# Reading a Binder Interface on a DUF934 Protein, One Mutation at a Time

The target is a bacterial protein with a DUF934 domain, where DUF stands for "domain of unknown function". The sequence used here may be only one domain of it.

Target sequence: MTHTLIRNGNLVADDWTILQLAEGDSPAAVALPAGKTFFPLAVWQARRADILARGEPVGLLLQPDDRVEDIVPDLPRFAAIAVHFPKFADGRGFSTASLLRQRHGYRGELRAVGDVVHDTLFYLKRVGFDAFALRSGKDAEYAAEEGFDAFSERYQAAADQPLPYFRRRSA

The binder is a small designed protein of 83 residues that folds into three strands and two helices. The design that the trials start from is this one.

Starting binder: GIKGYEFTFKVKVSKEDKEKILKLLHKKMKEFIKESKNAKSDHELIDLQNKYLEKLQKHPVLKNFNVLMYPDGDRVVVGILSQ

In silico complex, binder last:
């Protein structure tokens, strides 16, 4: 399937590879590709030292169920993080991006992959994505013409009384 | 913690439909914020958020829309999109 990449608002060629794990593959034994690669979390966890020894830019692929807290100490090692959307409206990927950017200050490339369509680009950009792997060139051309901010009304309810000191406790 | 909420519309809706949607969203987000006080981790908060997204997606007022829900700082954002 052909993907068109938008990065920082520009159509660009994609020089990254996503390492695919088939059902039954052992994360500990899979061949590590050369080059700029997004590694699934299980592969990163099993092969961290080997991946770093490659001397090539390292990316992380996060699935909807992957936990950001599991990779916080390694965030400086990732040149890019790809977040997979099995369905364009999957809220977990948006939450993952928000945690990476706002809670943990990740400053590398944050890429939306999978079911990435024009209709969600506004929200994806807003939550912190800066790279978008769209399924077709027509979607990317339409996004370039219409922009990410097409057609929005914003309503912000008065702040009520959520806990002002509530913070993440699980780490 | 979550202190508030924001609603965005990426689709044109009539004034009447918008009022119905906003009334529903206000009610559900007040409930969400109250329950979110019990979340002890980011994962518990995300699970609760997904539960509320499912409630919104099933609601008759929103049946003709796609709905997004995600955190943004200490607020939760709900987006209303065309199908």
């Amino acid at each position: 399937m052909t993907h068109t990449l938008i990065r920082n608002g520009n159509l660009v060629a994609d020089d990254w590879t996503i390492l695919q794990l088939a059902e039954g593959d052992s994360p500990a034994a899979v061949a590590l590709p050369a080059g700029k690669t997004f590694f699934p979390l299980a592969v990163w966890q099993a092969r961290r030292a080997d991946i770093l020894a490659r001397g090539e830019p390292v990316g992380l692929l996060l699935q909807p169920d992957d936990r950001v807290e599991d990779i916080v100490p390694d965030l400086p090692r990732f040149a890019a993080i790809a977040v997979h959307f099995p369905k364009f409206a999957d809220g977990r990927g948006f939450s993952t991006a928000s945690l990476l950017r706002q809670r943990h200050g990740y400053r590398g490339e944050l890429r939306a992959v999978g079911d990435v369509v024009h209709d969600t680009l506004f929200y994806l950009k807003r939550v912190g994505f800066d790279a978008f792997a769209l399924r077709s060139g027509k979607d990317a051309e339409y996004a370039a013409e219409e922009g990410f901010d097409a057609f929005s009304e914003r309503y912000q309810a008065a702040a009520d009384q959520p806990l002002p000191y509530f913070r993440r406790r699980s780490a | 913690g979550i202190k508030g909420y924001e609603f965005t519309f990426k689709v044109k809706v009539s004034k009447e439909d918008k009022e119905k949607i906003l009334k529903l969203l206000h009610k559900k987000m007040k409930e969400f914020i109250k329950e979110s006080k019990n979340a002890k981790s980011d994962h518990e908060l995300i699970d609760l958020q997904n539960k509320y997204l499912e409630k919104l997606q099933k609601h008759p007022v929103l049946k003709n829309f796609n709905v997004l829900m995600y955190p943004d700082g200490d607020r939760v954002v709900v987006g209303i999109l065309s199908q």

The site on the target has three parts. The first is a strand running from E153 to A158, whose exposed edge can pair with a strand from a binder. The second is a greasy patch built from F88, A89, F94, Y123 and V127. The third is a more polar helical stretch, with S95, S98, L99, Q102 and R103, close to the loop residues D65 to R67. Arginines R103, R126 and R154 give much of the surface a positive character.

The starting binder meets all three. Its first strand pairs backbone to backbone with the target's edge strand, and E6 on that strand forms salt bridges with the target's R126 and R154. Its second strand lays L68 and Y70 over the greasy patch. Its second helix brings D42, I46 and Q49 to the helical stretch.

Each trial below changes one or two binder residues in the best design so far, called the parent. All the structures and all the binding outcomes are computer predictions; nothing here has been tested at the bench.

## The first strand and its surroundings

The first trial is A39V. A39 lies in a loop of the binder and has no steady contact with the target. Swapping in the valine is predicted to leave the binder about equally good, so the parent stays as it is. V39 makes no steady contact either, and the only shift is elsewhere, where the binder's K10 now rests on the target's F151. A slightly larger greasy side chain probably has little to act on out here.

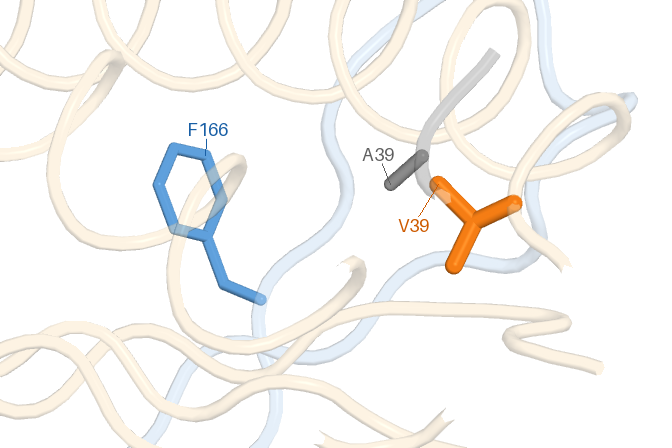
Close-up of A39V, with the old side chain in gray, the new one in orange and the target's F166 in blue. Here and below, any dashes link polar atoms that lie close in one sampled model; the discussion ignores those that don't recur across predictions.

The next trial makes two mutations together, Y5M + G79A. Y5 sits on the binder's first strand, where its backbone pairs with the target's A157 and its side chain packs against the same residue. G79, on the third strand, comes only loosely near the target's Y123. Together, the two mutations are predicted to favor binding, by a clear margin, and this variant becomes the new parent. M5 keeps both the pairing and the packing on A157, while A79 now packs on Y123. On the second helix, I46 reaches R92, and the side chain of Q49 picks up a hydrogen bond to the backbone of G91. The small methyl group of A79 may give the Y123 ring something to rest on, but the mutations came as a pair and the gain can't be assigned to either.

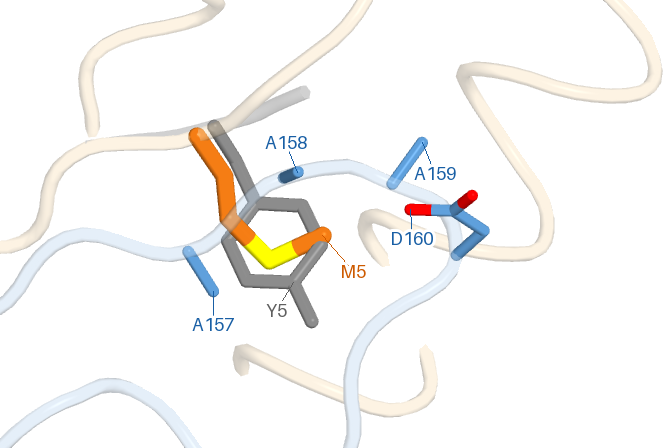
Close-up of Y5M, with the target's A157, A158, A159 and D160.

T8M stays on the first strand. T8 hydrogen-bonds to the target's Y123 and packs against R154. The complex with the methionine variant is predicted to bind less tightly than the parent, which is kept. M8 packs on F122 and Y123, so it does find greasy company, but the hydrogen bond to Y123 is gone. Nearby, E6 also loses a hydrogen bond to Q156. Methionine's side chain can't replace threonine's hydroxyl, and that loss probably outweighs the added packing.

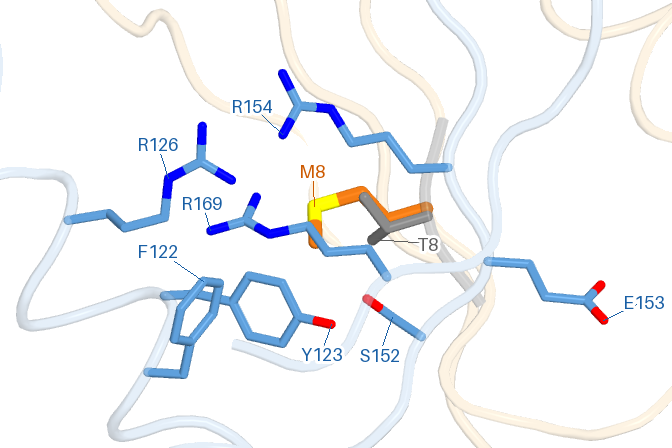
Close-up of T8M, with the target's F122, Y123, R126, S152, E153, R154 and R169.

## The second helix and the greasy patch

I46F moves to the binder's second helix. I46 packs against the target's R92 and S95. The phenylalanine seems to diminish affinity, and the predicted drop is large, so the parent stands. F46 still touches S95 but loses R92. The disturbance spreads too, as Q49 loses its hydrogen bond to G91 and M5 no longer packs on A157. A likely reading is that the bulkier ring doesn't fit the space that isoleucine fills.

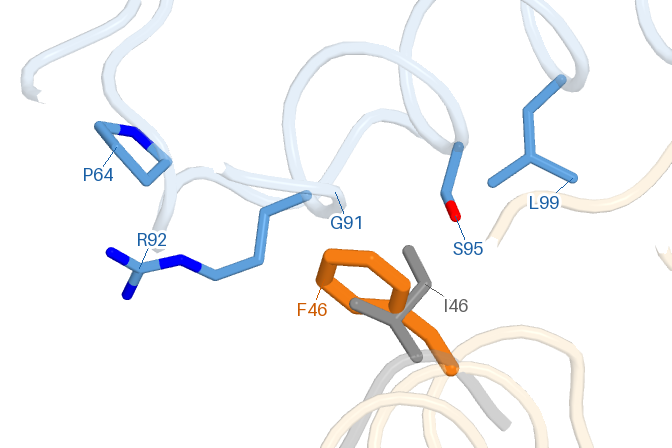
Close-up of I46F, with the target's P64, G91, R92, S95 and L99.

The next trial pairs L68P with L81V. L68, on the second strand, packs against A89, F94 and Y123 in the heart of the target's greasy patch. L81, on the third strand, packs on F88 at its margin. Swapping in both is predicted to leave a much weaker binder, and the parent is unchanged. P68 keeps only F94, while V81 trades F88 for Y123. Proline is smaller than leucine and fits poorly within a strand, so it is the likelier source of the damage, though the pair doesn't prove it.

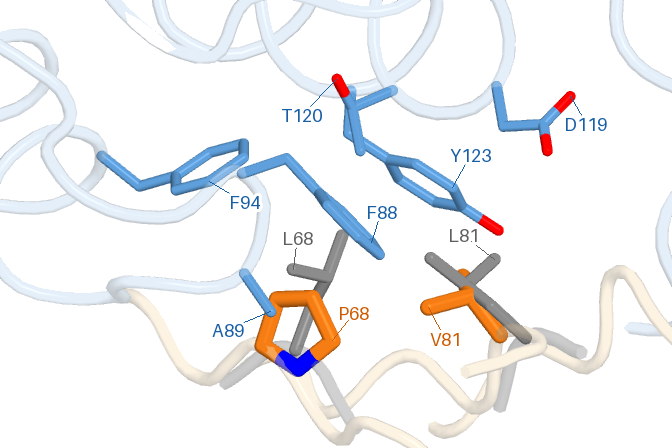
Close-up of L68P + L81V, with the target's F88, A89, F94, D119, T120 and Y123.

Y70F works on the same patch. Y70 is on the second strand and packs against F94, Y123 and V127, and its hydroxyl has no hydrogen bond to the target. Within the binding region, this mutation is predicted to favor binding, again clearly, and the variant becomes the parent. F70 packs against the same three residues. The difference is the missing hydroxyl, and shedding an unpartnered polar group in greasy surroundings is a reasonable explanation for the gain.

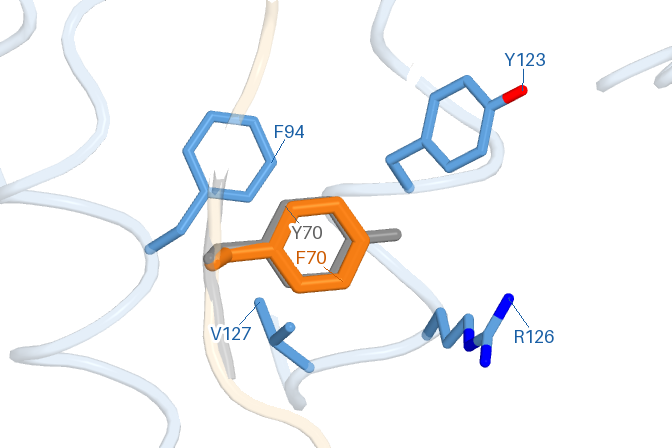
Close-up of Y70F, with the target's F94, Y123, R126 and V127.

K10Y returns to the loop that follows the first strand. K10 lies loosely near D119, Y123, A150 and F151 of the target, without firm contact. The complex with the tyrosine variant is predicted to bind far less tightly than the parent, so the lysine stays. This is surprising at first sight, because Y10 packs well on F122, Y123 and S152. Other contacts fade, however: F7 stops packing on Y155, and R75 loses a hydrogen bond to Q156. One possible cause is the loss of a positive charge close to the acidic D119, but the contacts alone don't settle it.

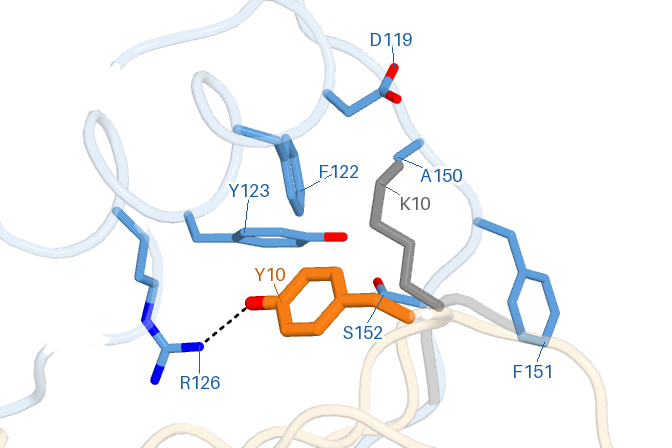
Close-up of K10Y, with the target's D119, F122, Y123, R126, A150, F151 and S152.

## The charged contact at R103

D42F is on the second helix. D42 forms a salt bridge with the target's R103 and packs on L99, although it also sits near E69, which carries the same negative charge. The phenylalanine seems to diminish affinity, by a plain margin in the prediction, and the parent is kept. F42 packs on S95 and L99, so there is no shortage of contact. What has gone is the salt bridge, and greasy packing probably doesn't repay it.

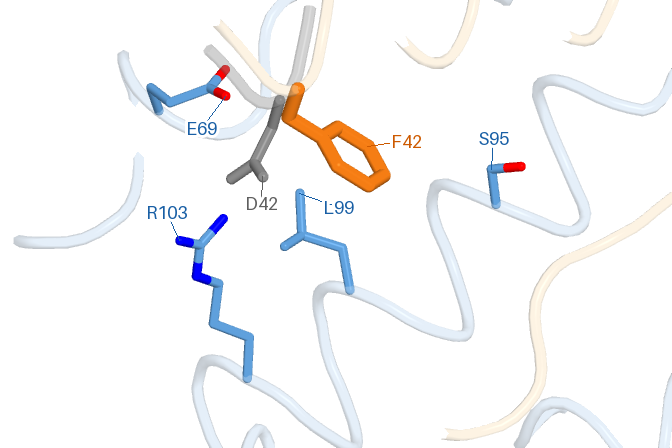
Close-up of D42F, with the target's E69, S95, L99 and R103.

The following trial changes the same position in another way, as D42K + L81A. D42 has the contacts just described, and L81 lies loosely near D119, T120 and Y123. Swapping in the pair is predicted to leave a much weaker binder, and the parent remains. K42 still packs on L99 but now places a positive charge close to the positive R103. A81 has no steady contact at all. The reversed charge is a natural suspect, especially after D42F, but L81A may share the blame.

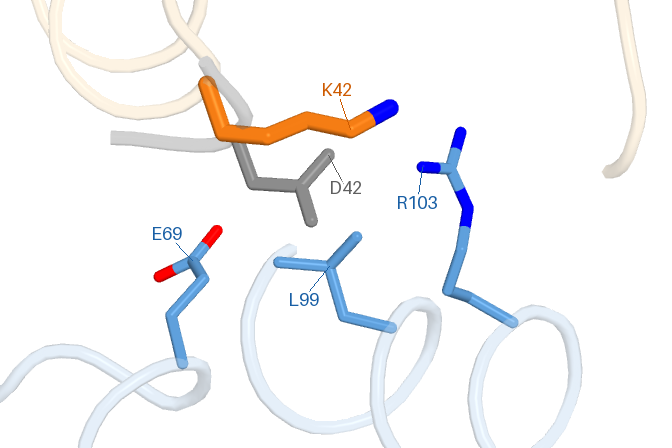
Close-up of D42K, with the target's E69, L99 and R103.

## The strand edges and their neighbors

N66W is at the start of the binder's second strand, where N66 packs on the target's F88. Within the binding region, the tryptophan is predicted to have a neutral influence, so the parent doesn't change. W66 packs on F88 just as the asparagine did. A much larger aromatic ring gains no new partner of its own here, which probably explains why so little changes.

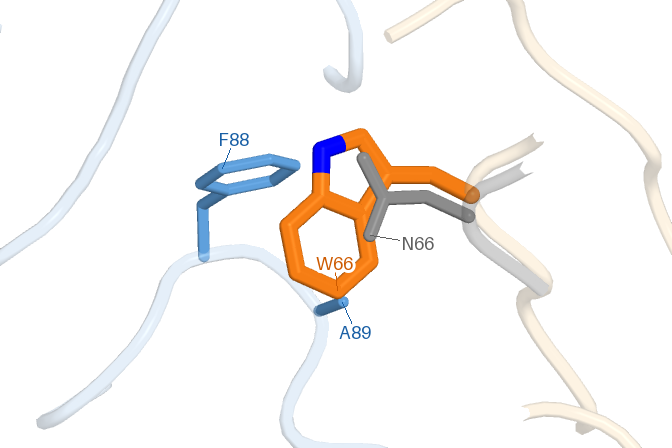
Close-up of N66W, with the target's F88 and A89.

The next trial is F7E + L22I. F7, on the first strand, pairs its backbone with the target's Y155 and packs on Y155 and L163. L22, on the first helix, packs on the same two residues. The complex with this double variant is predicted to bind about as tightly as the parent, which stays in place. That is hard to square with the modelled contacts, because neither E7 nor I22 has a steady one, and the backbone pairings of K3 with A159 and M5 with A157 disappear as well. The contacts don't explain this result, and it is weak evidence that F7 or L22 can be changed freely.

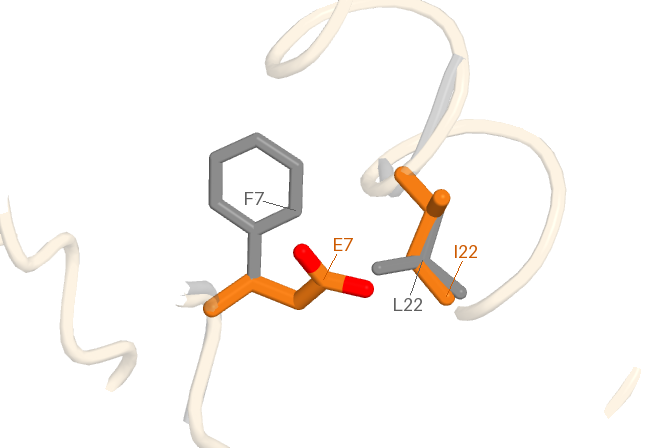
F7E + L22I, with the old binder laid onto the new pose and no target residue close enough to be drawn.

K10P + Q49D revisits the loop and adds a position on the second helix. K10 has its loose contacts near D119 and F151, while the side chain of Q49 hydrogen-bonds to both S95 and the backbone of G91. The two mutations together seem to diminish affinity, plainly though not drastically in the prediction, and the parent holds. P10 only grazes F151, and D49 sits loosely by S95 with both hydrogen bonds gone. Losing those two bonds is a plausible cause, but proline also removes the lysine's charge, and the trial can't separate the two.

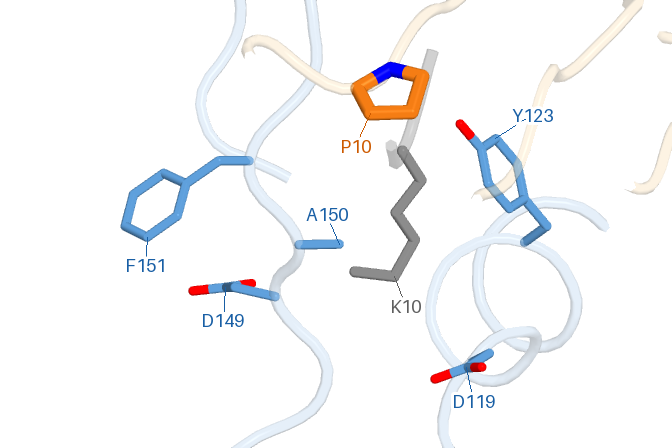
Close-up of K10P, with the target's D119, Y123, D149, A150 and F151.

P71L is on the second strand, next to F70. P71 packs on the target's S95. Swapping in leucine is predicted to leave a clearly stronger binder, and this variant takes over as the parent. L71 still packs on S95 and adds a hydrogen bond from its own backbone to that residue. Its neighbors gain too: F70 reaches G91, D72 hydrogen-bonds to Q102, and the backbone of G73 bonds to S98. Leucine's backbone is freer to hydrogen-bond than proline's, which may be what lets this stretch settle against the target.

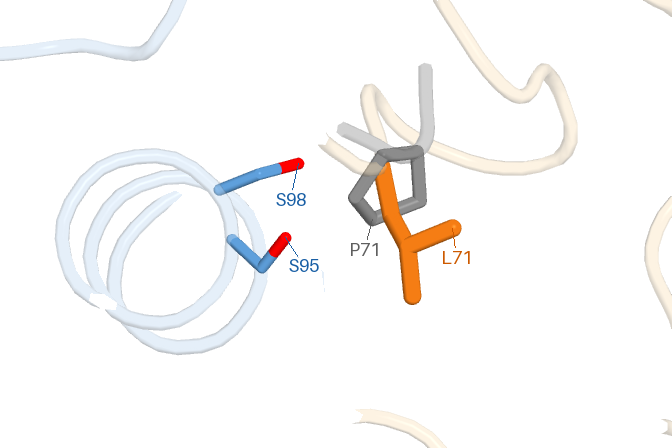
Close-up of P71L, with the target's S95 and S98.

## The first helix, and back to S95

E19S is on the binder's first helix, where E19 has no steady contact with the target. Within this region of the binder, the serine is predicted to have a neutral influence on binding, and the parent stays. S19 touches nothing steadily either. Removing a charge probably matters little when it has no partner.

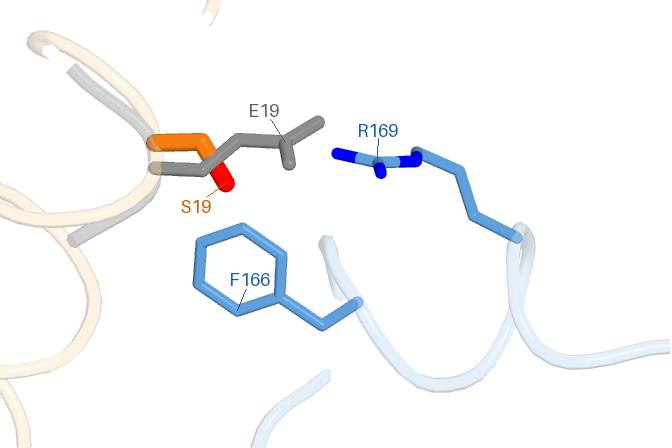
Close-up of E19S, with the target's F166 and R169.

E19L tests the same position with a greasy side chain, again starting from a glutamate without a steady contact. The complex is predicted to bind as tightly as the parent, which is retained. L19 finds no steady contact, although F7 regains packing on L163 and L81 packs on F88. Extra greasiness seems to have nothing to cover at this spot.

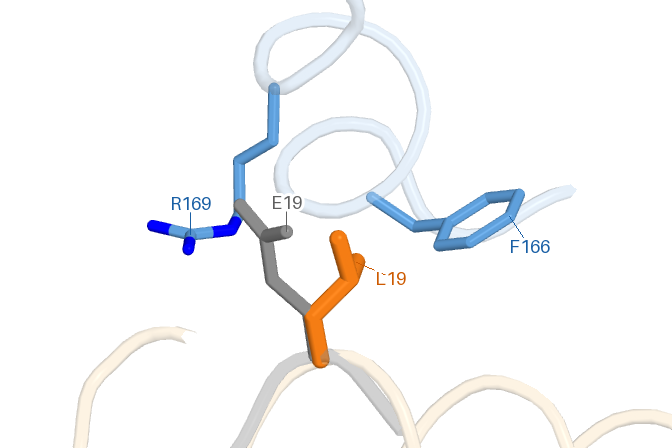
Close-up of E19L, with the target's F166 and R169.

L71Q goes back to the second strand, where L71 packs on S95 and hydrogen-bonds to it through its backbone. The glutamine seems to leave affinity intact in the prediction, and the parent is unchanged. Q71 keeps the backbone hydrogen bond but loses the side chain's packing. This suggests that the backbone contact matters more here than a greasy side chain does.

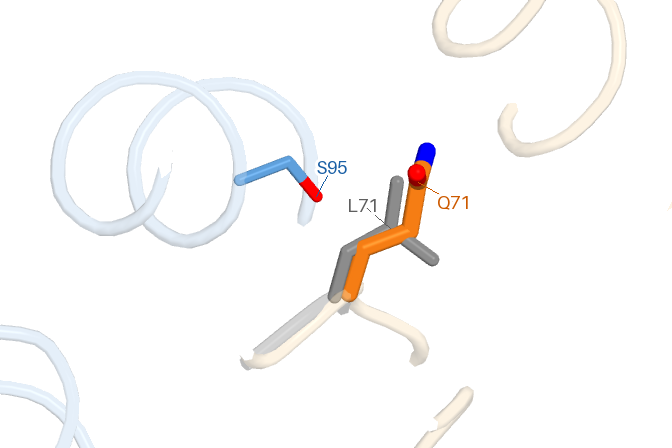
Close-up of L71Q, with the target's S95.

E19K puts the opposite charge on the first helix, at the position where glutamate has no steady partner. Swapping it in is predicted to leave an equally good binder, and the parent is kept. K19 has no steady contact. Polar, greasy and positive side chains all give the same answer here, as expected for a position outside the working interface.

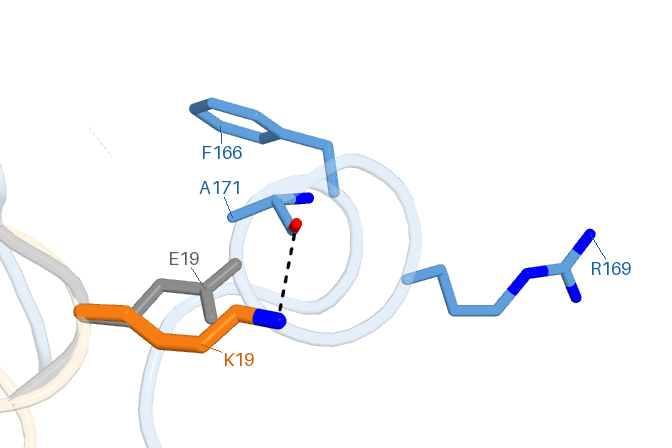
Close-up of E19K, with the target's F166, R169 and A171.

Q49F changes the second helix at the glutamine that hydrogen-bonds to S95 and to the backbone of G91. Within the binding region, the phenylalanine is predicted to disfavor binding, by a plain margin, and the parent stands. F49 only skims S95, and both hydrogen bonds are lost. L71 gains contacts with S98 and L99, but F70 lets go of G91. A greasy ring can't make the hydrogen bonds of glutamine's amide, and here the mutation stands alone, so the loss belongs to this position.

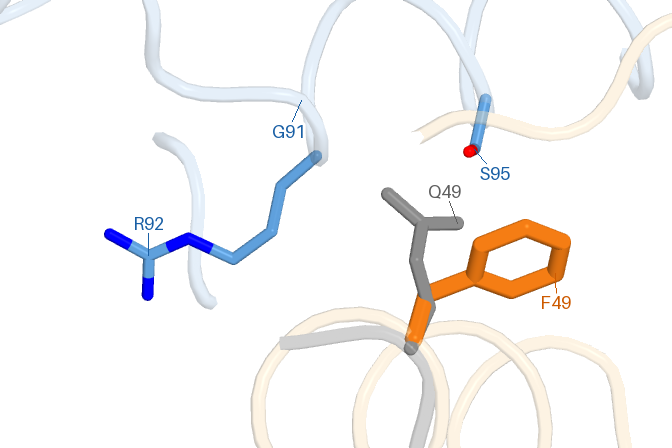
Close-up of Q49F, with the target's G91, R92 and S95.

## The best design

The best design overall is the parent left standing after the last trial. It carries Y5M, G79A, Y70F and P71L, and it is predicted to bind far better than the starting binder.

Final binder: GIKGMEFTFKVKVSKEDKEKILKLLHKKMKEFIKESKNAKSDHELIDLQNKYLEKLQKHPVLKNFNVLMFLDGDRVVVAILSQ

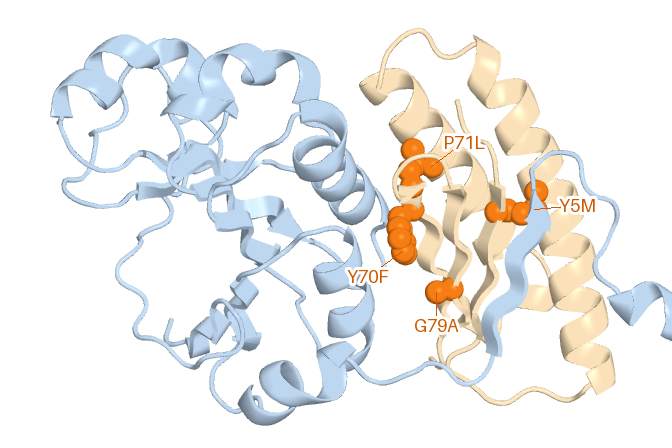
The whole final complex, with the target in pale blue, the binder in pale orange and the side chains that differ from the start as orange spheres.

## What this target wants from a binder

The predictions favor a binder whose first strand pairs with the target's edge strand from E153 to A159. On that strand, E6 faces R126 and R154 with the opposite charge, and T8 should keep a side chain able to hydrogen-bond to Y123. Methionine is acceptable at position 5, at least alongside G79A. F7 packs well in the model, but its one trial was a puzzling double mutant, so its importance remains open.

Over the patch of F94, Y123 and V127, position 70 favors a purely greasy aromatic ring. Leucine looks right at position 68, and proline is best avoided there, with the caution that it was tried only alongside L81V. Position 71 does better with leucine than with proline, and glutamine serves equally well, so an available backbone seems to count for more than the side chain.

The second helix needs specific side chains. Position 42 wants a negative charge for R103, since a greasy ring costs affinity in the prediction and a positive charge, tried together with L81A, looks worse still. Position 46 wants isoleucine rather than a bulkier ring. Position 49 wants glutamine for its hydrogen bonds to S95 and G91. In the loop, lysine at position 10 is the safest choice, although the reason is less certain.

Positions 19 and 39 are predicted to tolerate change because they have no steady contact with the target, and position 66 gains nothing from a larger ring. The broader lesson is to avoid trading a hydrogen bond or salt bridge for greasy bulk. At positions 8, 42 and 49, that exchange is predicted to weaken binding, even where the new side chain finds something to pack against.